# Substitutions on a Minibinder for a DUF4326 Domain-Containing Protein

The target is a DUF4326 domain-containing protein from Pseudomonadota, and the binder is a 68-residue minibinder.

Target sequence: MDKPKRIQLSRAKGWRMPPNTVKVDRTTKWGNPFVPGKPAPFGPTKGAIVADKRHAFVLFRSLAPLDAKLVAAARAELAGRNLACWCGKPDPYEDACHAAVLLELANAEEVAVLKEAIGG

Starting binder sequence: SRRRQARLSIKKHRAYWRRIYRRLMAKASDDERSEIEGWYRRKLRMTRRDLMEIYGLSDEEYDELAAQ

Computed backbone of the complex, before any changes:
Amino acid sequence: MDKPKRIQLSRAKGWRMPPNTVKVDRTTKWGNPFVPGKPAPFGPTKGAIVADKRHAFVLFRSLAPLDAKLVAAARAELAGRNLACWCGKPDPYEDACHAAVLLELANAEEVAVLKEAIGG
Amino acid sequence: SRRRQARLSIKKHRAYWRRIYRRLMAKASDDERSEIEGWYRRKLRMTRRDLMEIYGLSDEEYDELAAQ
């Protein structure tokens, strides 16, 4: 049984979205809300400028699991599906892409301790 | 300055996680306390690693800034 994967979007001629795949780039509601060069919209450093793509990824990875609405939506809509974004091919050791965070949130067993919403 | 920004970020992150930790522990059953403690320790460890990477800090620099 194939596990859901992170897919790299392509503009190449003839490229097509694989079956059972959801686009999660910044044009969708699934985009990383932390944008290089812009203030962080929430979290411990709300208002501080996000320095670069790595910083944006780190903030999302750290805070997304605490967003009960996002986690519930990811589990309802993304579980078992591949997730596509423009980030480069997944690194075999670490895929520093917000889509990798969403894959984990959507498919991981829920931790009972954090079931209740953490405001934010 | 970059050093000032790093110090502020360290303090804000640690305070943010502590606030969540305290709220979770206030509502926790005895069975849940160990899991919350594990989560909190992991969050602090991950935050240290992440902020050291973002701000280019050595272990010694992080410890110095966190102690201020």
């Amino acid at each position: 049984m194939d596990k859901p994967k992170r897919i790299q979007l392509s503009r190449a001629k003839g490229w097509r979205m694989p079956p059972n795949t959801v686009k999660v780039d910044r044009t969708t509601k699934w985009g990383n809300p932390f944008v290089p060069g812009k203030p962080a919209p929430f979290g411990p450093t709300k208002g501080a400028i996000v320095a670069d793509k790595r910083h944006a990824f780190v903030l999302f990875r750290s805070l997304a699991p605490l967003d009960a609405k996002l986690v519930a939506a990811a589990r309802a809509e993304l579980a078992g599906r591949n997730l596509a974004c423009w980030c480069g091919k997944p690194d075999p050791y670490e895929d520093a892409c917000h889509a990798a965070v969403l894959l984990e949130l959507a498919n991981a067993e829920e931790v009972a301790v954090l079931k209740e919403a953490i405001g934010g | 300055s970059r050093r000032r920004q790093a110090r502020l970020s360290i303090k804000k992150h640690r305070a943010y996680w502590r606030r969540i930790y305290r709220r979770l522990m206030a509502k926790a059953s005895d069975d849940e306390r160990s899991e919350i403690e594990g989560w909190y320790r992991r969050k602090l460890r991950m935050t240290r690693r992440d902020l050291m990477e973002i701000y280019g800090l050595s272990d010694e620099e992080y410890d110095e800034l966190a102690a201020q």

Every structure and every binding outcome described here is computed by a model, not measured in an experiment.

## E35D

What happens when an acidic side chain on the binder's helix 2 is shortened, E to D at position 35? The substitution is predicted to be neutral. In the starting design, the binder's E35 makes only slight contact with the target's V113, and D35 makes no steady contact at all. The charge is kept and little contact was there to lose, which probably explains the small effect. A substitution joins the current lead only when the calculation favors it, so E35 stays.

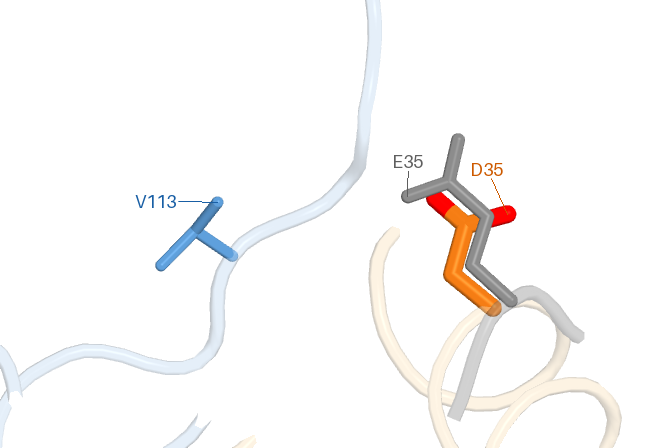
Close-up of E35D, with the old side chain in gray, the new one in orange and the target's V113 in blue. Here and below, any dashes link polar atoms that lie close in one sampled model; the text counts only contacts that most of the models share.

## R23W

What does a large aromatic do on helix 1, R to W at position 23? The calculation disfavors it. The binder's R23 only grazes the target's A117, whereas W23 rests against the target's E109, and the whole binder settles into a different pose. Tryptophan is bulky and uncharged where arginine is long and positive, so the new side chain may fit only if the binder shifts. The current lead keeps R23.

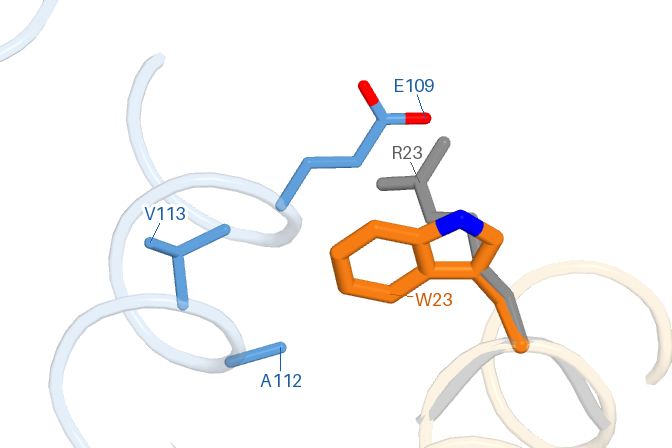
Close-up of R23W, with the old binder laid onto the new pose and the target's E109, A112 and V113 drawn.

## S9E

Now a small polar residue becomes a longer, acidic one: S to E at position 9, on helix 1. How does the mutant fare? It is strongly favored by the calculation, and E9 is carried forward. S9 has only a marginal contact with the target's T45. E9 sits firmly against T45 and adds a hydrogen bond to the target's H55, while the binder's K12 gains contact with the target's P44. The likely reason is reach: glutamate is long enough to meet a polar partner that serine does not.

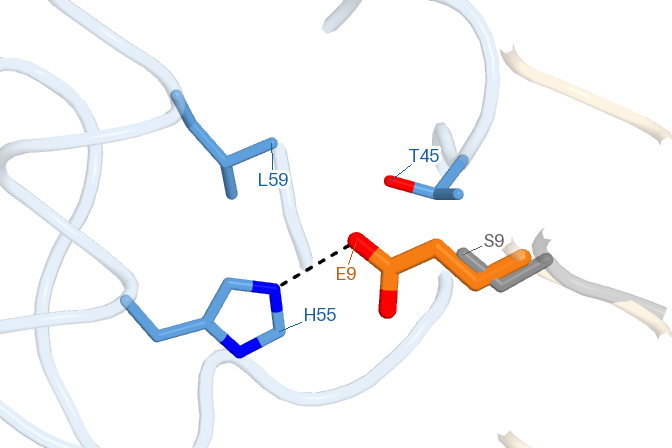
Close-up of S9E, with the target's T45, H55 and L59 drawn.

## L24W

Can a hydrophobic contact on helix 1 be enlarged, L to W at position 24? The mutant is predicted to be strongly deleterious. In the current lead, the binder's L24 lies against the target's A117. With W24, the model no longer settles on a binding pose it trusts, so there are no new contacts to read. Both side chains are hydrophobic, which makes size the natural suspect: the space that holds leucine may not hold tryptophan.

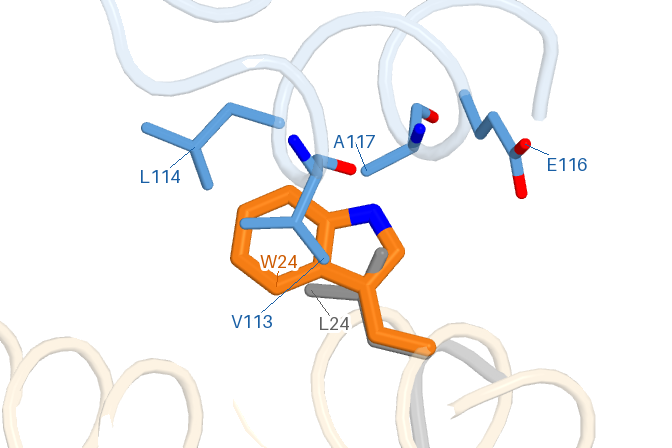
Close-up of L24W, with the mutant laid onto the earlier design's pose and the target's V113, L114, E116 and A117 drawn.

## Y16F, K43N and E53D

Take three substitutions at once: Y to F at position 16 on helix 1, with K to N at position 43 and E to D at position 53 on helix 2. What does the set do? The calculation disfavors it heavily. F16 still touches the target's P44 and L63 and adds L66, but loses G43. N43 gives up the hydrogen bond that K43 makes to the backbone of the target's S62. D53 keeps only a loose contact with the target's R54, where E53 forms a salt bridge. Elsewhere, the binder's W17 loses L63 and its I54 loses V58. Both helix 2 replacements are shorter, which may be why their polar contacts fail, but the set cannot say which substitution costs most.

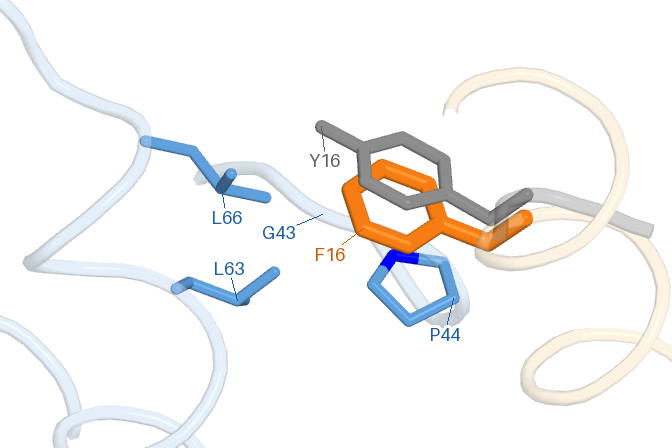
Close-up of Y16F, with the target's G43, P44, L63 and L66 drawn.

## M46Q

What if a hydrophobic side chain on helix 2 turns polar, M to Q at position 46? This one is predicted to be beneficial, and Q46 enters the current lead. M46 has only a faint contact with the target's R61, while Q46 settles against the target's S62. Around it, the binder's L24 gains L114 and W39 gains L66, though K12 loses P44 and I36 loses V113. A polar side chain plausibly suits this spot, whose target neighbors are a serine and an arginine.

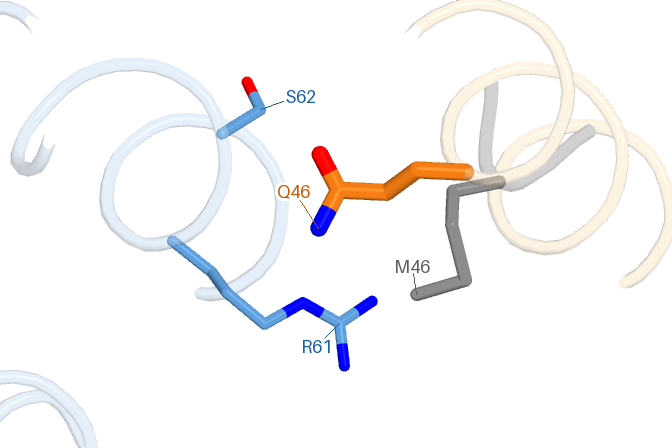
Close-up of M46Q, with the target's R61 and S62 drawn.

## Y16W

Position 16 again, this time alone: is a larger aromatic, Y to W, an improvement? The calculation says no, and the mutant is disfavored. W16 touches the same target residues as Y16, namely G43, P44 and L63, so the difference lies around it. The binder's W17 loses L63, L24 loses L114 and W39 loses L66, with only K12 gaining P44 in return. The extra bulk may be disturbing its neighbors. Y16 remains.

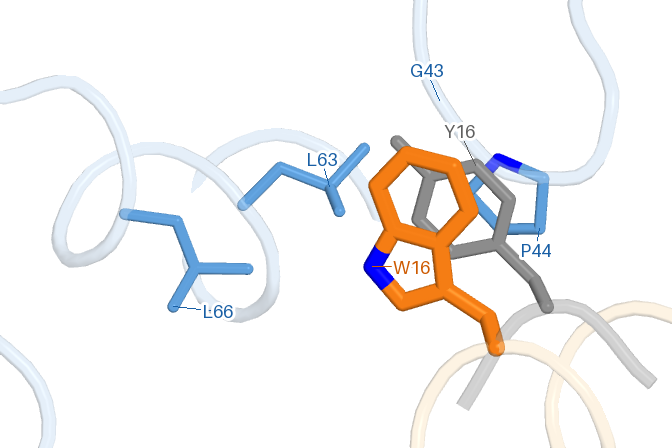
Close-up of Y16W, with the target's G43, P44, L63 and L66 drawn.

## K12V

How much can depend on a lysine that only brushes the target's P44? Consider K to V at position 12, on helix 1. The substitution is predicted to be severely deleterious, and the model finds no pose it can stand behind. Valine is shorter and carries no charge, and either loss could matter. Still, so slight a contact in the current lead does not account for so large an effect.

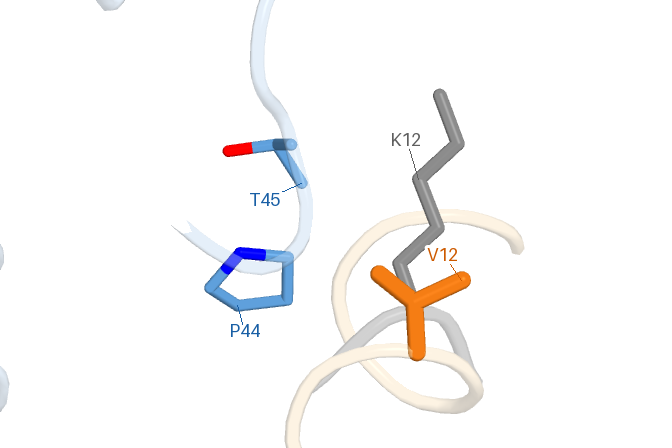
Close-up of K12V, with the target's P44 and T45 drawn.

## E35S

Does position 35 need its negative charge? Replace E with S and the answer is that the predicted outcome hardly moves: the mutant is neutral. E35 lightly touches the target's V113, S35 lightly touches the target's K115, and the binder's K12 regains P44. With so little contact on either side of the change, the charge appears dispensable here. The current lead is unchanged.

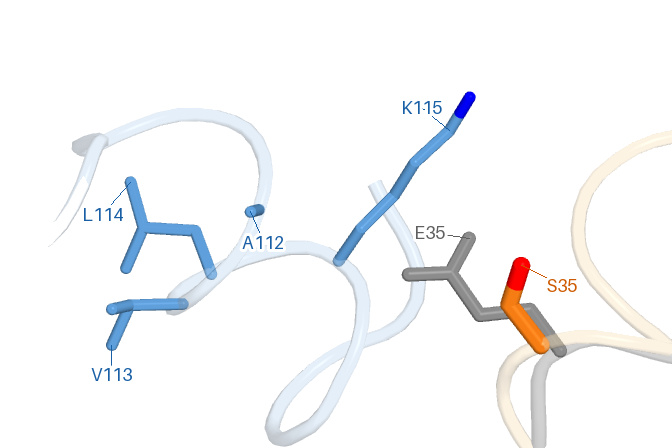
Close-up of E35S, with the target's A112, V113, L114 and K115 drawn.

## H13Y, Y16Q and W17V

What if three neighbors on helix 1 change together, H to Y at position 13, Y to Q at position 16 and W to V at position 17? The calculation strongly disfavors the mutant, and no trustworthy pose emerges. In the current lead, H13 touches the target's P44, Y16 covers G43, P44 and L63, and W17 covers S62, L63 and L66. Two large aromatics give way to smaller side chains, so lost hydrophobic coverage is a reasonable suspicion. The separate shares remain unknown.

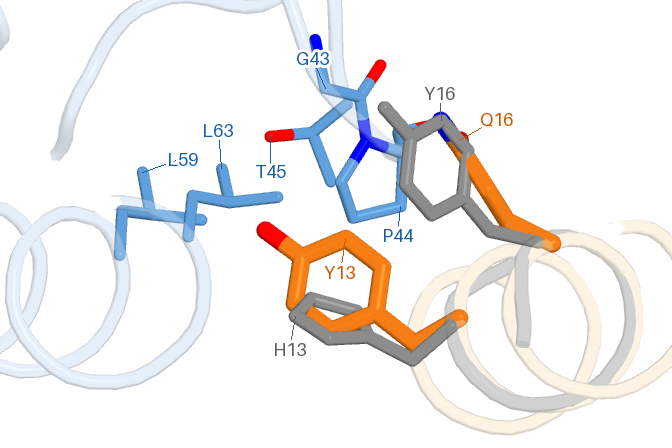
Close-up of Y16Q and H13Y, with the mutant laid onto the earlier design's pose and the target's G43, P44, T45, L59 and L63 drawn.

## E9F, E35Q and D50E

Here are three acidic positions: E to F at position 9, E to Q at position 35 and D to E at position 50. Can they change together? The set is predicted to be strongly deleterious. F9 touches the target's T45, A48 and H55 but loses the hydrogen bond to H55. Q35 has no steady contact. E50 keeps D50's contact with V58 and its salt bridge with R61. Farther off, the binder's K43 loses its hydrogen bond to S62, Q46 loses S62 and I54 loses V58. Phenylalanine cannot replace glutamate's charge, which may contribute, but no single substitution can be blamed.

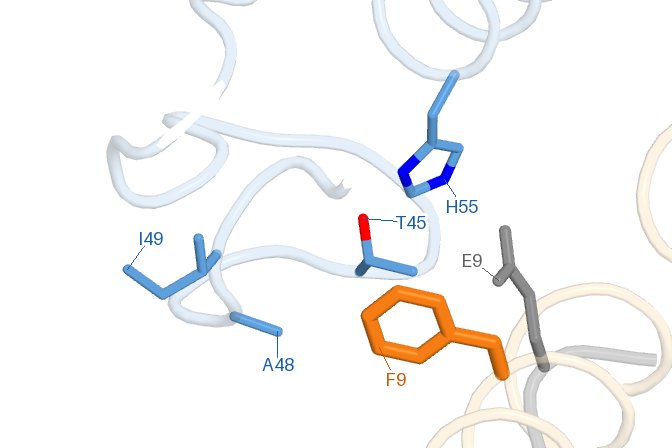
Close-up of E9F, with the target's T45, A48, I49 and H55 drawn.

## K12M, E35F and K43R

Do more contacts guarantee a better prediction? Test K to M at position 12, E to F at position 35 and K to R at position 43. The mutant is disfavored. Yet M12 lightly touches the target's P44 and T45, F35 lies against A112, and R43 both touches S62 and hydrogen-bonds to it. The one listed loss is the binder's Q46 letting go of S62. These contacts do not explain the result, and the three effects cannot be separated.

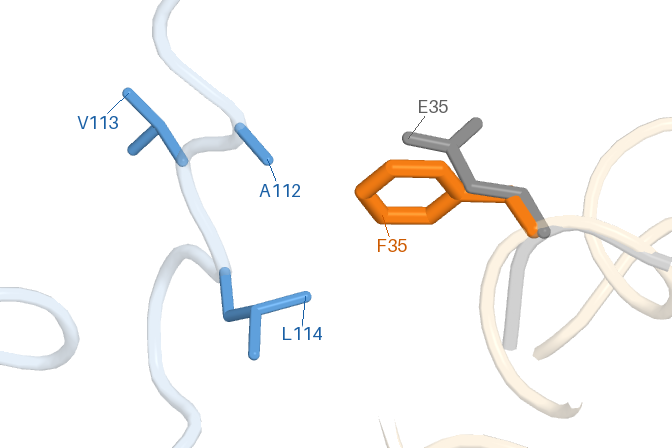
Close-up of E35F, with the target's A112, V113 and L114 drawn.

## D50S

What is the charge at position 50 worth? With D to S, on helix 2, the calculation disfavors the mutant by a wide margin. S50 still touches the target's V58, but the salt bridge between D50 and the target's R61 becomes an uncharged residue's hydrogen bond. The binder's L24 also loses L114, and Q46 loses S62. The simplest inference is that a negative charge facing R61 matters. D50 stays.

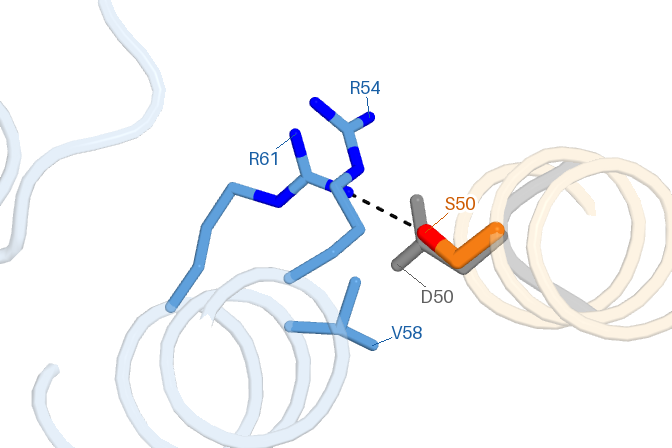
Close-up of D50S, with the target's R54, V58 and R61 drawn.

## W17Q, D50R and I54W

And if the charge at position 50 is reversed, D to R, alongside W to Q at position 17 and I to W at position 54? The prediction is strongly deleterious, with no reliable pose. The current lead has W17 against the target's S62, L63 and L66, D50 paired with R61, and I54 against H55 and V58. An arginine at position 50 would bring positive charge toward the target's R61, a likely source of repulsion, though the other two substitutions may cost as much.

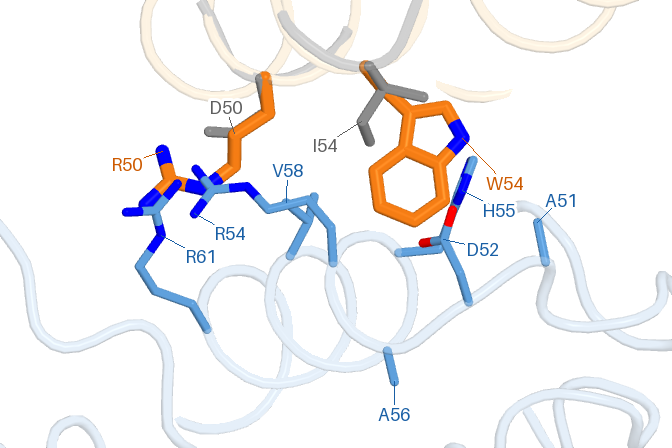
Close-up of I54W and D50R, with the mutant laid onto the earlier design's pose and the target's A51, D52, R54, H55, A56, V58 and R61 drawn.

## E53M

Is every salt bridge so valuable? Try E to M at position 53, on helix 2. This substitution comes out neutral. E53 forms a salt bridge with the target's R54, while M53 makes only passing contact with it. In this model, then, that charge pair seems to add little by itself. E53 remains in the current lead.

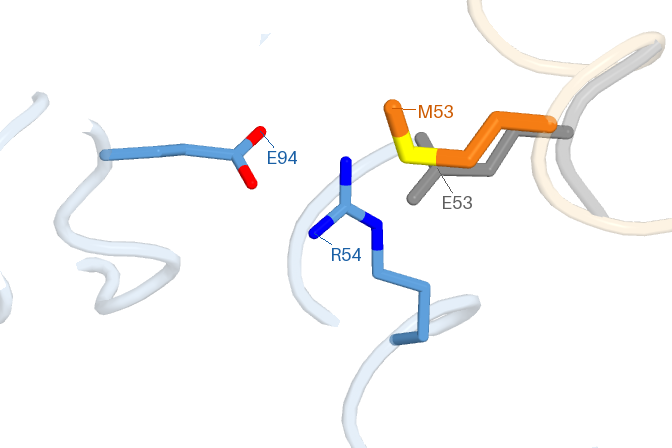
Close-up of E53M, with the target's R54 and E94 drawn.

## Q46S

Does position 46 need glutamine in particular? Shorten it, Q to S, and the calculation sees about the same binder. Q46 rests against the target's S62, and S46 has no steady contact. That contact is apparently not essential, and a small polar side chain seems to be tolerated as well as a longer one. Q46 stays.

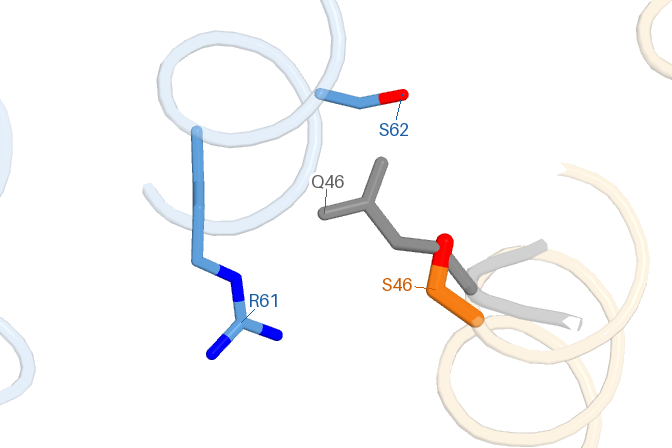
Close-up of Q46S, with the target's R61 and S62 drawn.

## Q5R, H13F and K43M

One more set: Q to R at position 5 and H to F at position 13 on helix 1, with K to M at position 43 on helix 2. What does it do? It is favored by the calculation, and all three substitutions are carried forward. F13 reaches the target's P44, T45, L59 and L63, where H13 touches only P44. M43 gives up the hydrogen bond to the backbone of S62, and position 5 has no steady target contact before or after. The binder's K12 gains P44 and T45, and Y16 gains L66 but loses G43; W17 loses L63 and L24 loses L114. Phenylalanine's hydrophobic contacts are a plausible source of the gain, but the set does not isolate it.

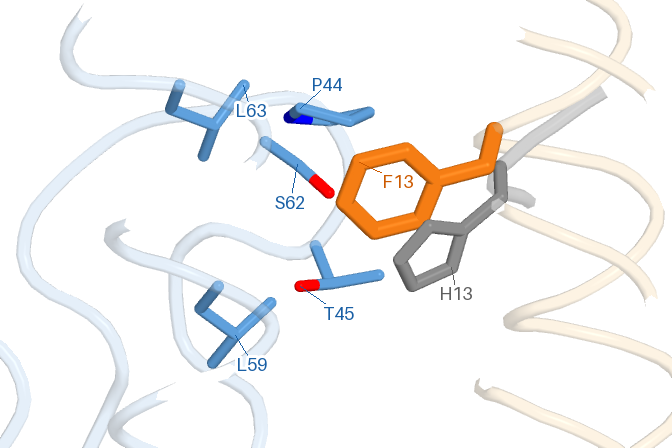
Close-up of H13F, with the target's P44, T45, L59, S62 and L63 drawn.

## The Final Design

Which binder stands at the end? The best design carries Q5R, S9E, H13F, K43M and M46Q, and is predicted to be far better than the starting design.

Final binder sequence: SRRRRARLEIKKFRAYWRRIYRRLMAKASDDERSEIEGWYRRMLRQTRRDLMEIYGLSDEEYDELAAQ

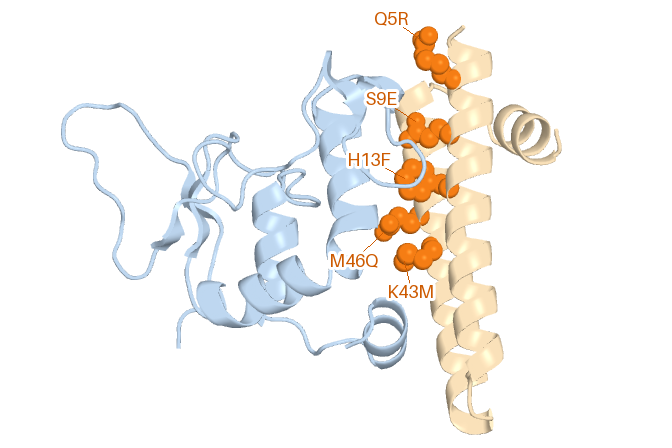
The whole final complex, with the target in pale blue, the binder in pale orange and the side chains that differ from the start as orange spheres.

## What This Target Wants from a Binder

Which positions carry the interface? On helix 1, the predictions favor glutamate at position 9, near the target's T45 and H55, and tyrosine at 16, since tryptophan there is disfavored. Phenylalanine at 13 belongs to a favored set, so its own credit is provisional. Lysine at 12 looks important for reasons the contacts leave open. Leucine suits position 24, near the target's V113, E116 and A117, and tryptophan does not. W17 covers S62 and L66, but it was replaced only within sets.

On helix 2, aspartate at 50 is the clearest requirement: it pairs with the target's R61, and losing the charge is costly. Position 46 favors a polar side chain, glutamine or serine, over methionine. Positions 35 and 53 are more forgiving: aspartate or serine at 35 and methionine at 53 are neutral. The lysine at 43 is not indispensable, since methionine sits there in the best design.

What should be avoided? The predictions warn against added bulk at 16, 23 and 24, and against removing the negative charge at 50. They also caution against counting contacts alone, because a mutant can gain several and still be disfavored.